# Designing a binder for a putative pre-16S rRNA nuclease

A leucine lies among charged side chains on a helical face of the target, the putative pre-16S rRNA nuclease from Aerophobetes bacterium. All structures and binding effects described here are computed predictions rather than laboratory measurements.

Target: MTILCLDVGDKRIGVAVSDPSESIAQGIEQISRDKHPDKGIGRIKELIHTYKTGKLVVGQPLGLRGEKGTQAQKVEKFVNYLRSQINIPIILIDETLSTAAAEKILREAKLTLSKRKKVKDKLAAAIILEDYLEWQRSEIRNSAGKLDSP

Starting binder: SERAARRRLRHHLRALAFVLEEMDSGSPEDVEIALRLIERVREVAREYKRRNPRADLSAAEEVLDFIERKVRAGEPLPEVGESALARIERKMAQ

The two are predicted to dock like this:
């Protein structure tokens, strides 16, 4: 099963997916929310089916001290509604550093926003998922020496 | 810190893979963007090496050299770019 990652914005959703071994993140799509009556939920359901997704990761733009601003609250409301629409686990993670990293990299390469918005959105989603997969690998490594207690 | 430098390198490698996947190999503008990002990846890799002198970047440099040659020639790279960058990332995660 794969992991699908969403970078939810007001107008667009960046989408990334893992391979089945959960090793590599790949940005796959930008969903234009304004072109969908359901603000992209139908497309997300299609992607979950297509990629045989077992878990959804959603970036939440928290402040540097973990505070929830207006955008983080919007993402949370979207996720709450999405939970009523799908039956796989949804994990919210702090995207603040991952999104900032994506924008910094694109600025260093001198990409213009008008020509490369699709790349920016897909890259941000992939970086969020990549950071999640690295955290998950770190958890596996840290628990590898533990003995199960029957 | 070494962990932050490795994460920065990984993020730049991922950005390069995205640009290579989305680029039009016949577009001079897209070629220039890809070449700039390749050079940024080399710079970030050198910074990682300075902070981790035991790191072996020879495989990364070979892949970047191959990608740069293909990009300059206007040739598509979808299969090699993704696989090679994944190998680099796994090696860096040691």
């Amino acid at each position: 099963m794969t992991i699908l990652c969403l970078d939810v914005g007001d107008k667009r959703i960046g989408v990334a997916v893992s391979d089945p071994s959960e090793s590599i993140a790949q940005g796959i799509e930008q969903i234009s929310r304004d072109k969908h009556p359901d603000k992209g939920i139908g497309r997300i359901k299609e992607l979950i089916h297509t990629y045989k997704t077992g878990k959804l990761v959603v970036g939440q733009p928290l402040g540097l001290r973990g505070e929830k601003g207006t955008q983080a609250q919007k993402v949370e409301k979207f996720v709450n509604y999405l939970r009523s629409q799908i039956n796989i686990p949804i994990i919210l993670i702090d995207e603040t550093l991952s999104t900032a990293a994506a924008e910094k990299i694109l600025r260093e390469a001198k990409l213009t926003l008008s020509k490369r918005k699709k790349v920016k959105d897909k890259l941000a989603a992939a970086i969020i998922l990549e950071d999640y997969l690295e955290w998950q690998r770190s958890e596996i490594r840290n628990s590898a020496g533990k003995l199960d207690s029957p | 810190s070494e962990r932050a430098a490795r994460r920065r390198l990984r993020h730049h490698l991922r950005a390069l893979a995205f640009v290579l996947e989305e680029m039009d190999s016949g577009s001079p503008e897209d070629v220039e963007i890809a070449l700039r990002l390749i050079e940024r990846v080399r710079e970030v890799a050198r910074e990682y090496k300075r902070r981790n002198p035991r790191a072996d970047l020879s495989a990364a440099e070979e892949v970047l050299d191959f990608i740069e040659r293909k990009v300059r020639a206007g040739e598509p790279l979808p299969e090699v770019g993704e696989s090679a960058l994944a190998r680099i990332e796994r090696k860096m995660a040691q």

That leucine is Leu123. The helical, 94-residue binder lays its first helix across it and the target's Ile105 and Ile127. Each design mutates the baseline, the best binder so far.

## Design 1

Q: What's the likely effect of R10Y+A15W+E22D?

A: A predicted loss in binding. The baseline's Arg10 and Glu22 form salt bridges with target Asp131 and Lys122, while Ala15 rests on Leu123. The variant has no reliable pose. Lost charge pairing or a crowded tryptophan could be responsible.

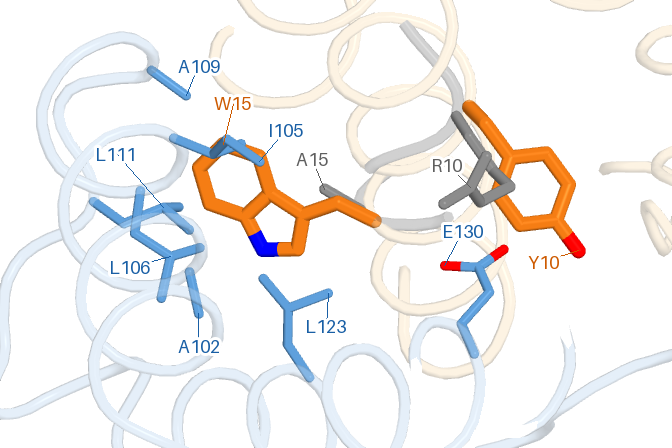
A15W and R10Y overlaid on the earlier pose near target Leu123 and Glu130, with old side chains gray, new ones orange and target residues blue. The close-ups each come from a single predicted structure, whose polar contacts are dashed; the text follows the consensus of the predictions, so the two can differ.

## Design 2

Q: Consider H12F. Does it raise, lower or preserve binding?

A: It is predicted to lower it. Binder His12 packs against target Ile105 and hydrogen-bonds to Glu108. Phenylalanine keeps a ring but cannot make that bond, and the model finds no convincing pose.

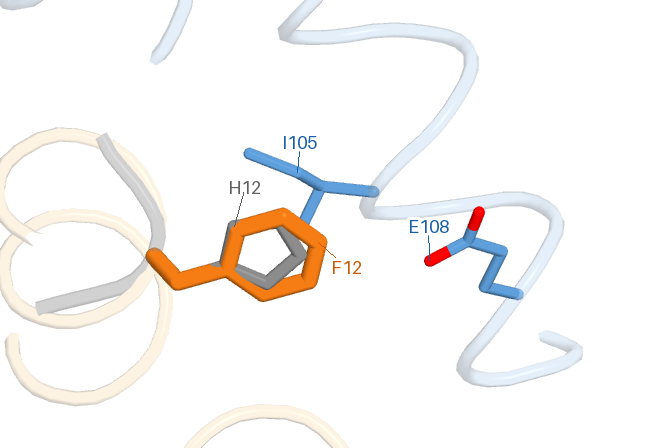
H12F beside target Ile105 and Glu108.

## Design 3

Q: True or false: L37Y+E82D would favor binding.

A: False; predicted binding is about the same. Binder Tyr37 keeps leucine's contact with target Ala109 and adds Leu111, while the shorter Asp82 loses target Gln26. The pose shifts, trading other contacts too, and the baseline stays.

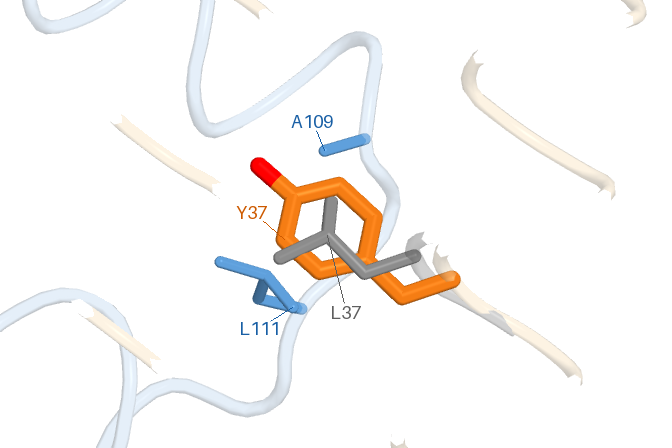
L37Y near target Ala109 and Leu111, with the old binder overlaid on the new pose.

## Design 4

Q: What's the likely effect of H12M+A15Y+E22Q?

A: Binding is predicted to weaken. No dependable pose emerges. The mutations remove the histidine that bonds to target Glu108, put a large ring where alanine meets Leu123, and neutralize the partner of Lys122. Any of these could matter.

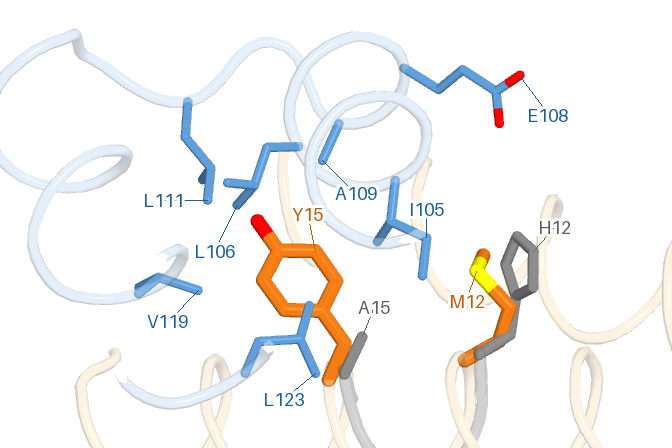
A15Y and H12M near target Ile105, Glu108 and Leu123.

## Design 5

Q: Consider A93S. Does it raise, lower or preserve binding?

A: It is expected to preserve it. Neither alanine nor serine makes a lasting target contact from this spot on the binder's fourth helix. The baseline is unchanged.

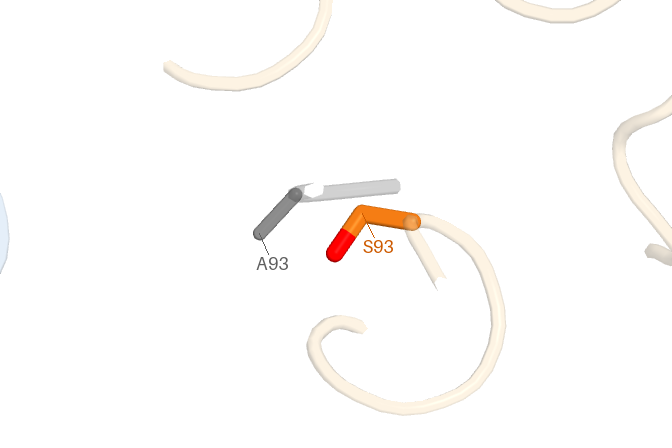
A93S, with no target residue near enough to draw.

## Design 6

Q: True or false: H11K would favor binding.

A: False; it is predicted to disfavor binding. Binder His11 lies against target Ile127 and hydrogen-bonds to Asp131. Lysine could in principle pair with that aspartate, yet this variant has no reliable pose, and the contacts don't say why.

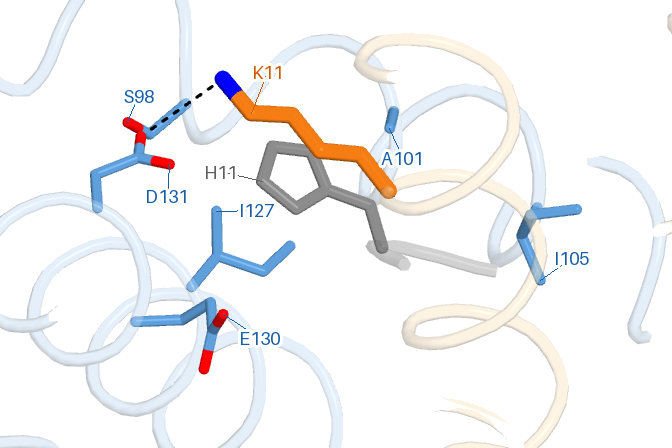
H11K near target Ile127 and Asp131.

## Design 7

Q: What's the likely effect of R14I+F66E+I67V?

A: A predicted gain, making this the new baseline. Binder Arg14 had touched target Ala126, bonded to the Ala25 backbone and paired with Glu130. Ile14 simply packs against Glu130, while binder positions 66 and 67 stay off the interface.

The pose shifts, bringing binder Val19 onto target Leu111 and binder Glu89 onto target Ile24, while binder Arg10 leaves Asp131. The new seating may explain the gain, but no single mutation can be credited.

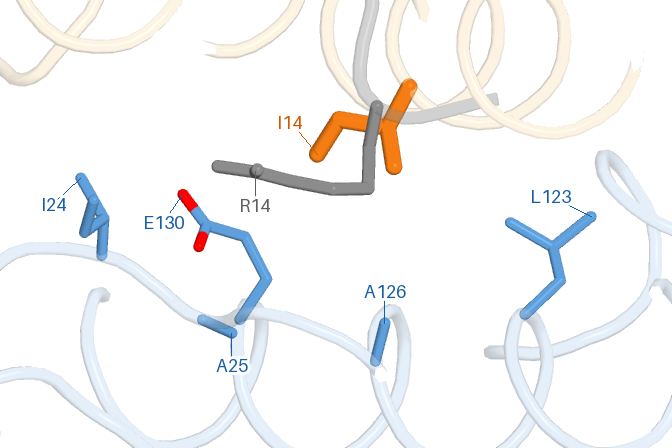
R14I near target Ala25, Ala126 and Glu130.

## Design 8

Q: Consider H12F on this baseline. Does it raise, lower or preserve binding?

A: It lowers predicted binding. Binder His12 here only packs against target Ile105. Phenylalanine adds Ala101, but the pose moves and binder Ala15 loses Ile105. With both phenylalanine designs faring worse, the smaller, polar ring seems the better fit.

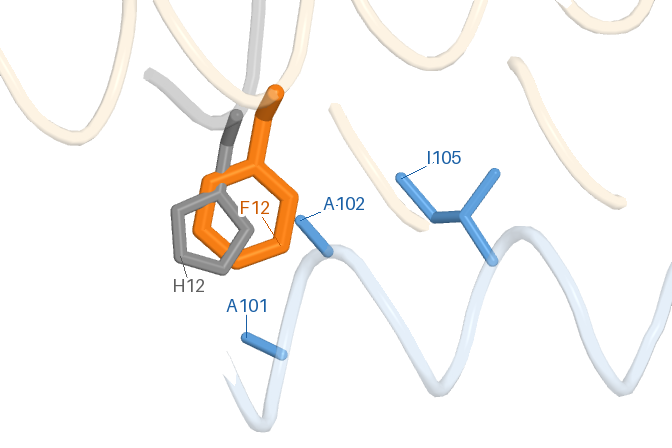
H12F beside target Ala101 and Ile105.

## Design 9

Q: True or false: R3L would favor binding.

A: False; computed binding hardly changes, and the baseline stays. Binder Arg3 hydrogen-bonds to target Ser138 but sits near the like-charged Arg141. Leucine engages neither, so the lost bond and relieved repulsion may cancel.

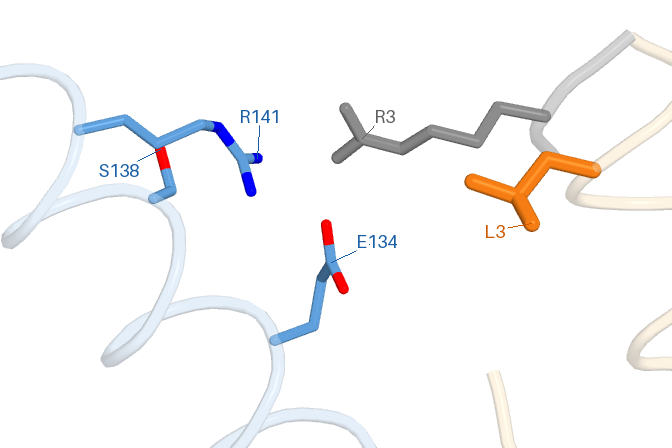
R3L near target Ser138 and Arg141.

## Design 10

Q: What's the likely effect of R10E+F18K+E89Y?

A: A large loss in modelled binding. No convincing pose remains. Binder Arg10 had paired with target Glu130 and Glu134, which a glutamate would repel. Lysine replaces a ring packed on target Gly27, Leu123 and Ala126, plausibly a poor place for charge. Tyrosine's effect beside target Ile24 cannot be separated out.

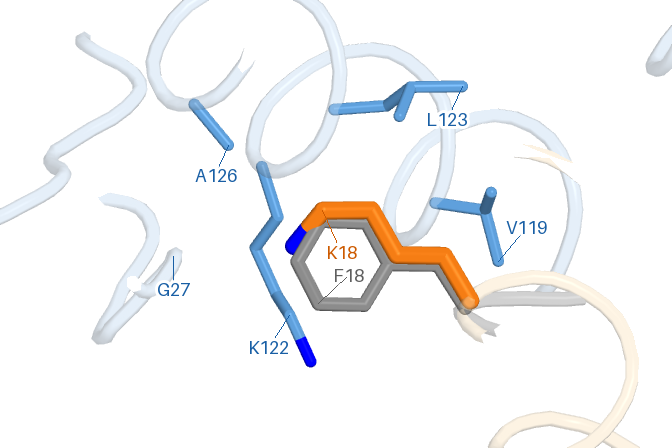
F18K overlaid on the earlier pose near target Gly27, Leu123 and Ala126.

## Design 11

Q: Consider R7K. Does it raise, lower or preserve binding?

A: It should preserve it, according to the prediction. Binder Lys7 packs against target Asp131 and forms a salt bridge with it, just as arginine does, so either cation seems adequate. The baseline keeps Arg7.

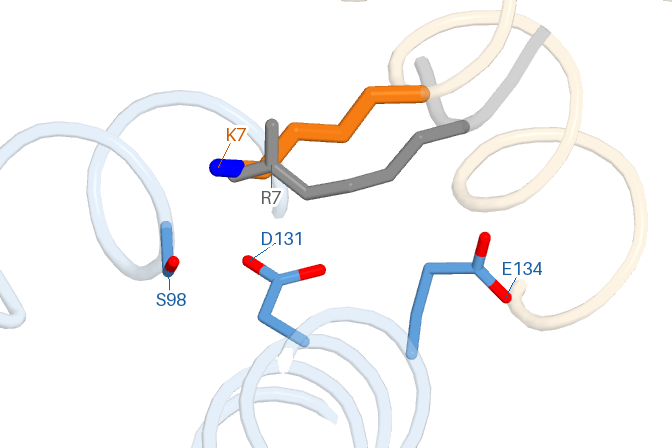
R7K near target Asp131 and Glu134.

## Design 12

Q: True or false: H11K+F18V would favor binding.

A: True, by a large predicted margin, and this becomes the baseline. Binder Lys11 keeps the contact with target Ile127 and turns histidine's hydrogen bond to Asp131 into a salt bridge. Val18 gives up target Gly27 and Ala126, holds Leu123 and adds Lys122. Binder Ile14 also reaches target Ile24.

H11K alone lost ground on the starting binder, so its value may depend on the smaller residue 18 or on the mutations of design 7.

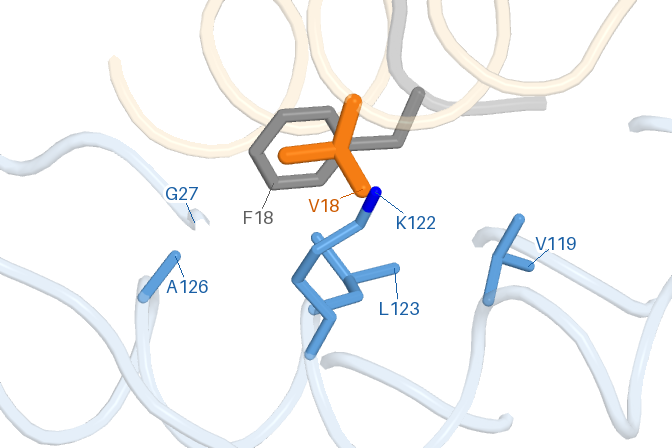
F18V near target Gly27, Lys122, Leu123 and Ala126.

## Design 13

Q: What's the likely effect of V18L+I33V?

A: A large drop in predicted binding. Binder Leu18 keeps target Leu123 but loses Lys122, and Val33 trades target Leu111 for Ala109. Binder Glu21 also loses its salt bridge to Lys122, and Leu37 its contact with Ala109. These modest swaps apparently disturb the fit on two helices, though either could dominate.

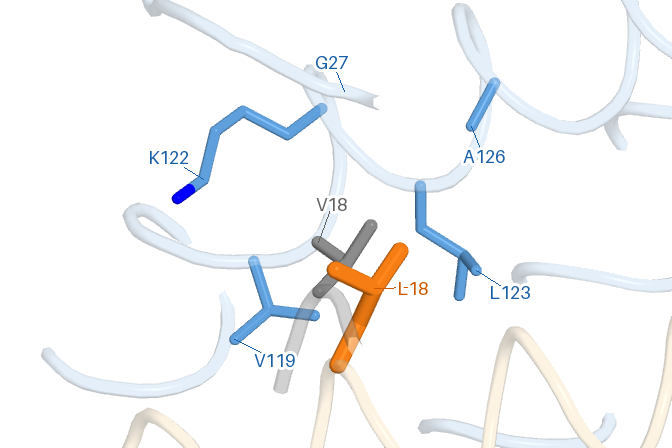
V18L near target Lys122 and Leu123.

## Design 14

Q: Consider A93S on this baseline. Does it raise, lower or preserve binding?

A: Predicted binding is preserved. Binder Ala93 now grazes target Ser23, and serine makes a hydrogen bond there. Such a bond at the rim may merely replace one to water. Alanine stays.

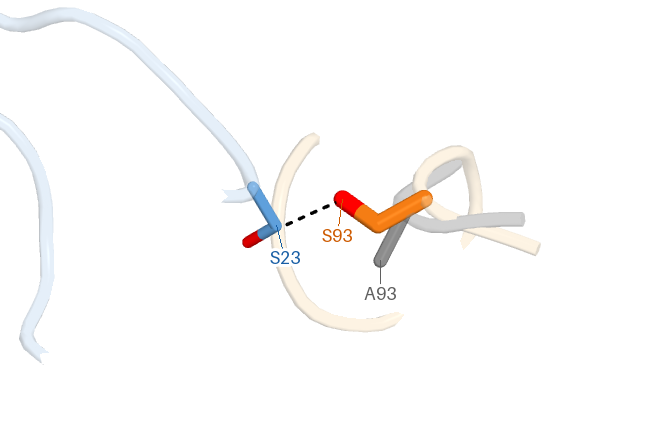
A93S beside target Ser23.

## Design 15

Q: True or false: R3H+R10P+V18I would favor binding.

A: False; modelled binding is about level, so the baseline holds. Binder His3 loses touch with target Arg141. Pro10 packs on target Glu130, giving up arginine's salt bridge there and its bond to the Ser23 backbone, but also its repulsion with Arg137. Ile18 keeps valine's contacts and adds target Gly27 and Val119. Gains may offset losses.

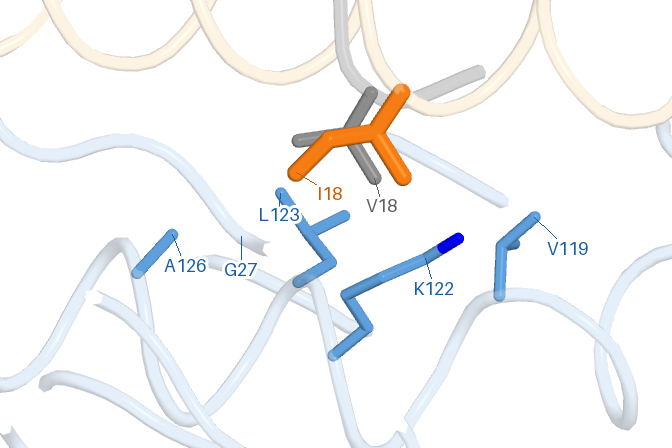
V18I near target Gly27, Val119, Lys122 and Leu123.

## Design 16

Q: What's the likely effect of E89L?

A: A gain in computed binding, and the mutation is kept. Binder Glu89 packs against target Ile24 but also against the like-charged Asp19. Leucine retains the nonpolar contact without the repulsion, which probably explains the improvement. Elsewhere, binder Arg6 gains a salt bridge to target Glu134, while a few packing contacts disappear.

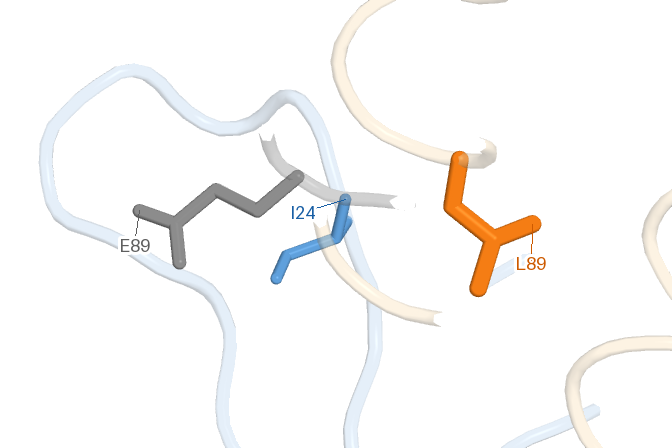
E89L beside target Ile24, with the old binder overlaid on the new pose.

## The resulting binder

Design 16 is the best overall, carrying H11K+R14I+F18V+F66E+I67V+E89L. Its interface is confidently modelled, and it is predicted to bind far better than the starting binder.

Final binder: SERAARRRLRKHLIALAVVLEEMDSGSPEDVEIALRLIERVREVAREYKRRNPRADLSAAEEVLDEVERKVRAGEPLPEVGESALARILRKMAQ

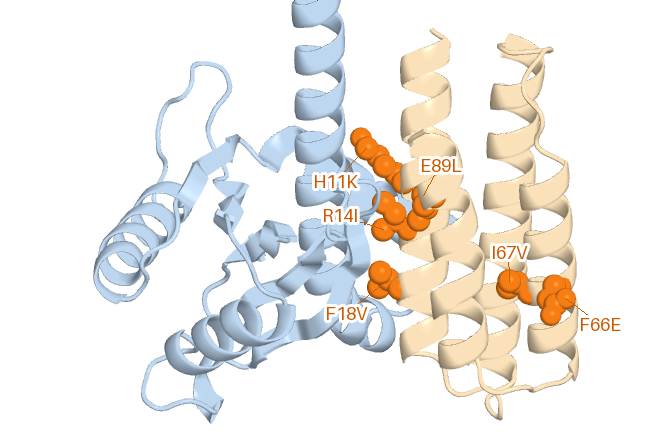
The final complex, with the target pale blue, the binder pale orange and mutated side chains as orange spheres.

## What this target wants

The predictions favor compact side chains at the center of the binder's first helix: Ala15 against target Ile105 and Leu123, and valine, or perhaps isoleucine, at 18 against Val119 and Leu123. Binder His12 suits the spot between Ile105 and Glu108, and Ile14 rests on Glu130.

Around this core, they favor complementary charge. Binder Arg6, Arg10 and Arg40 meet target Glu134, Glu130 and Glu108, and Lys11 meets Asp131, though lysine succeeds only alongside other mutations. Binder Glu21 and Glu22 pair with target Lys122, and Asp30 with Lys115. On the flanks, nonpolar Ile33, Leu37 and Leu89 cover target Leu111, Ala109 and Ile24.

The clearest things to avoid are phenylalanine at binder position 12 and an acid at 89. Large rings at 15, glutamate at 10, lysine or leucine at 18 and valine at 33 are also suspect, though each appears only in combination. The changes tried alone at 3, 7 and 93 make little predicted difference.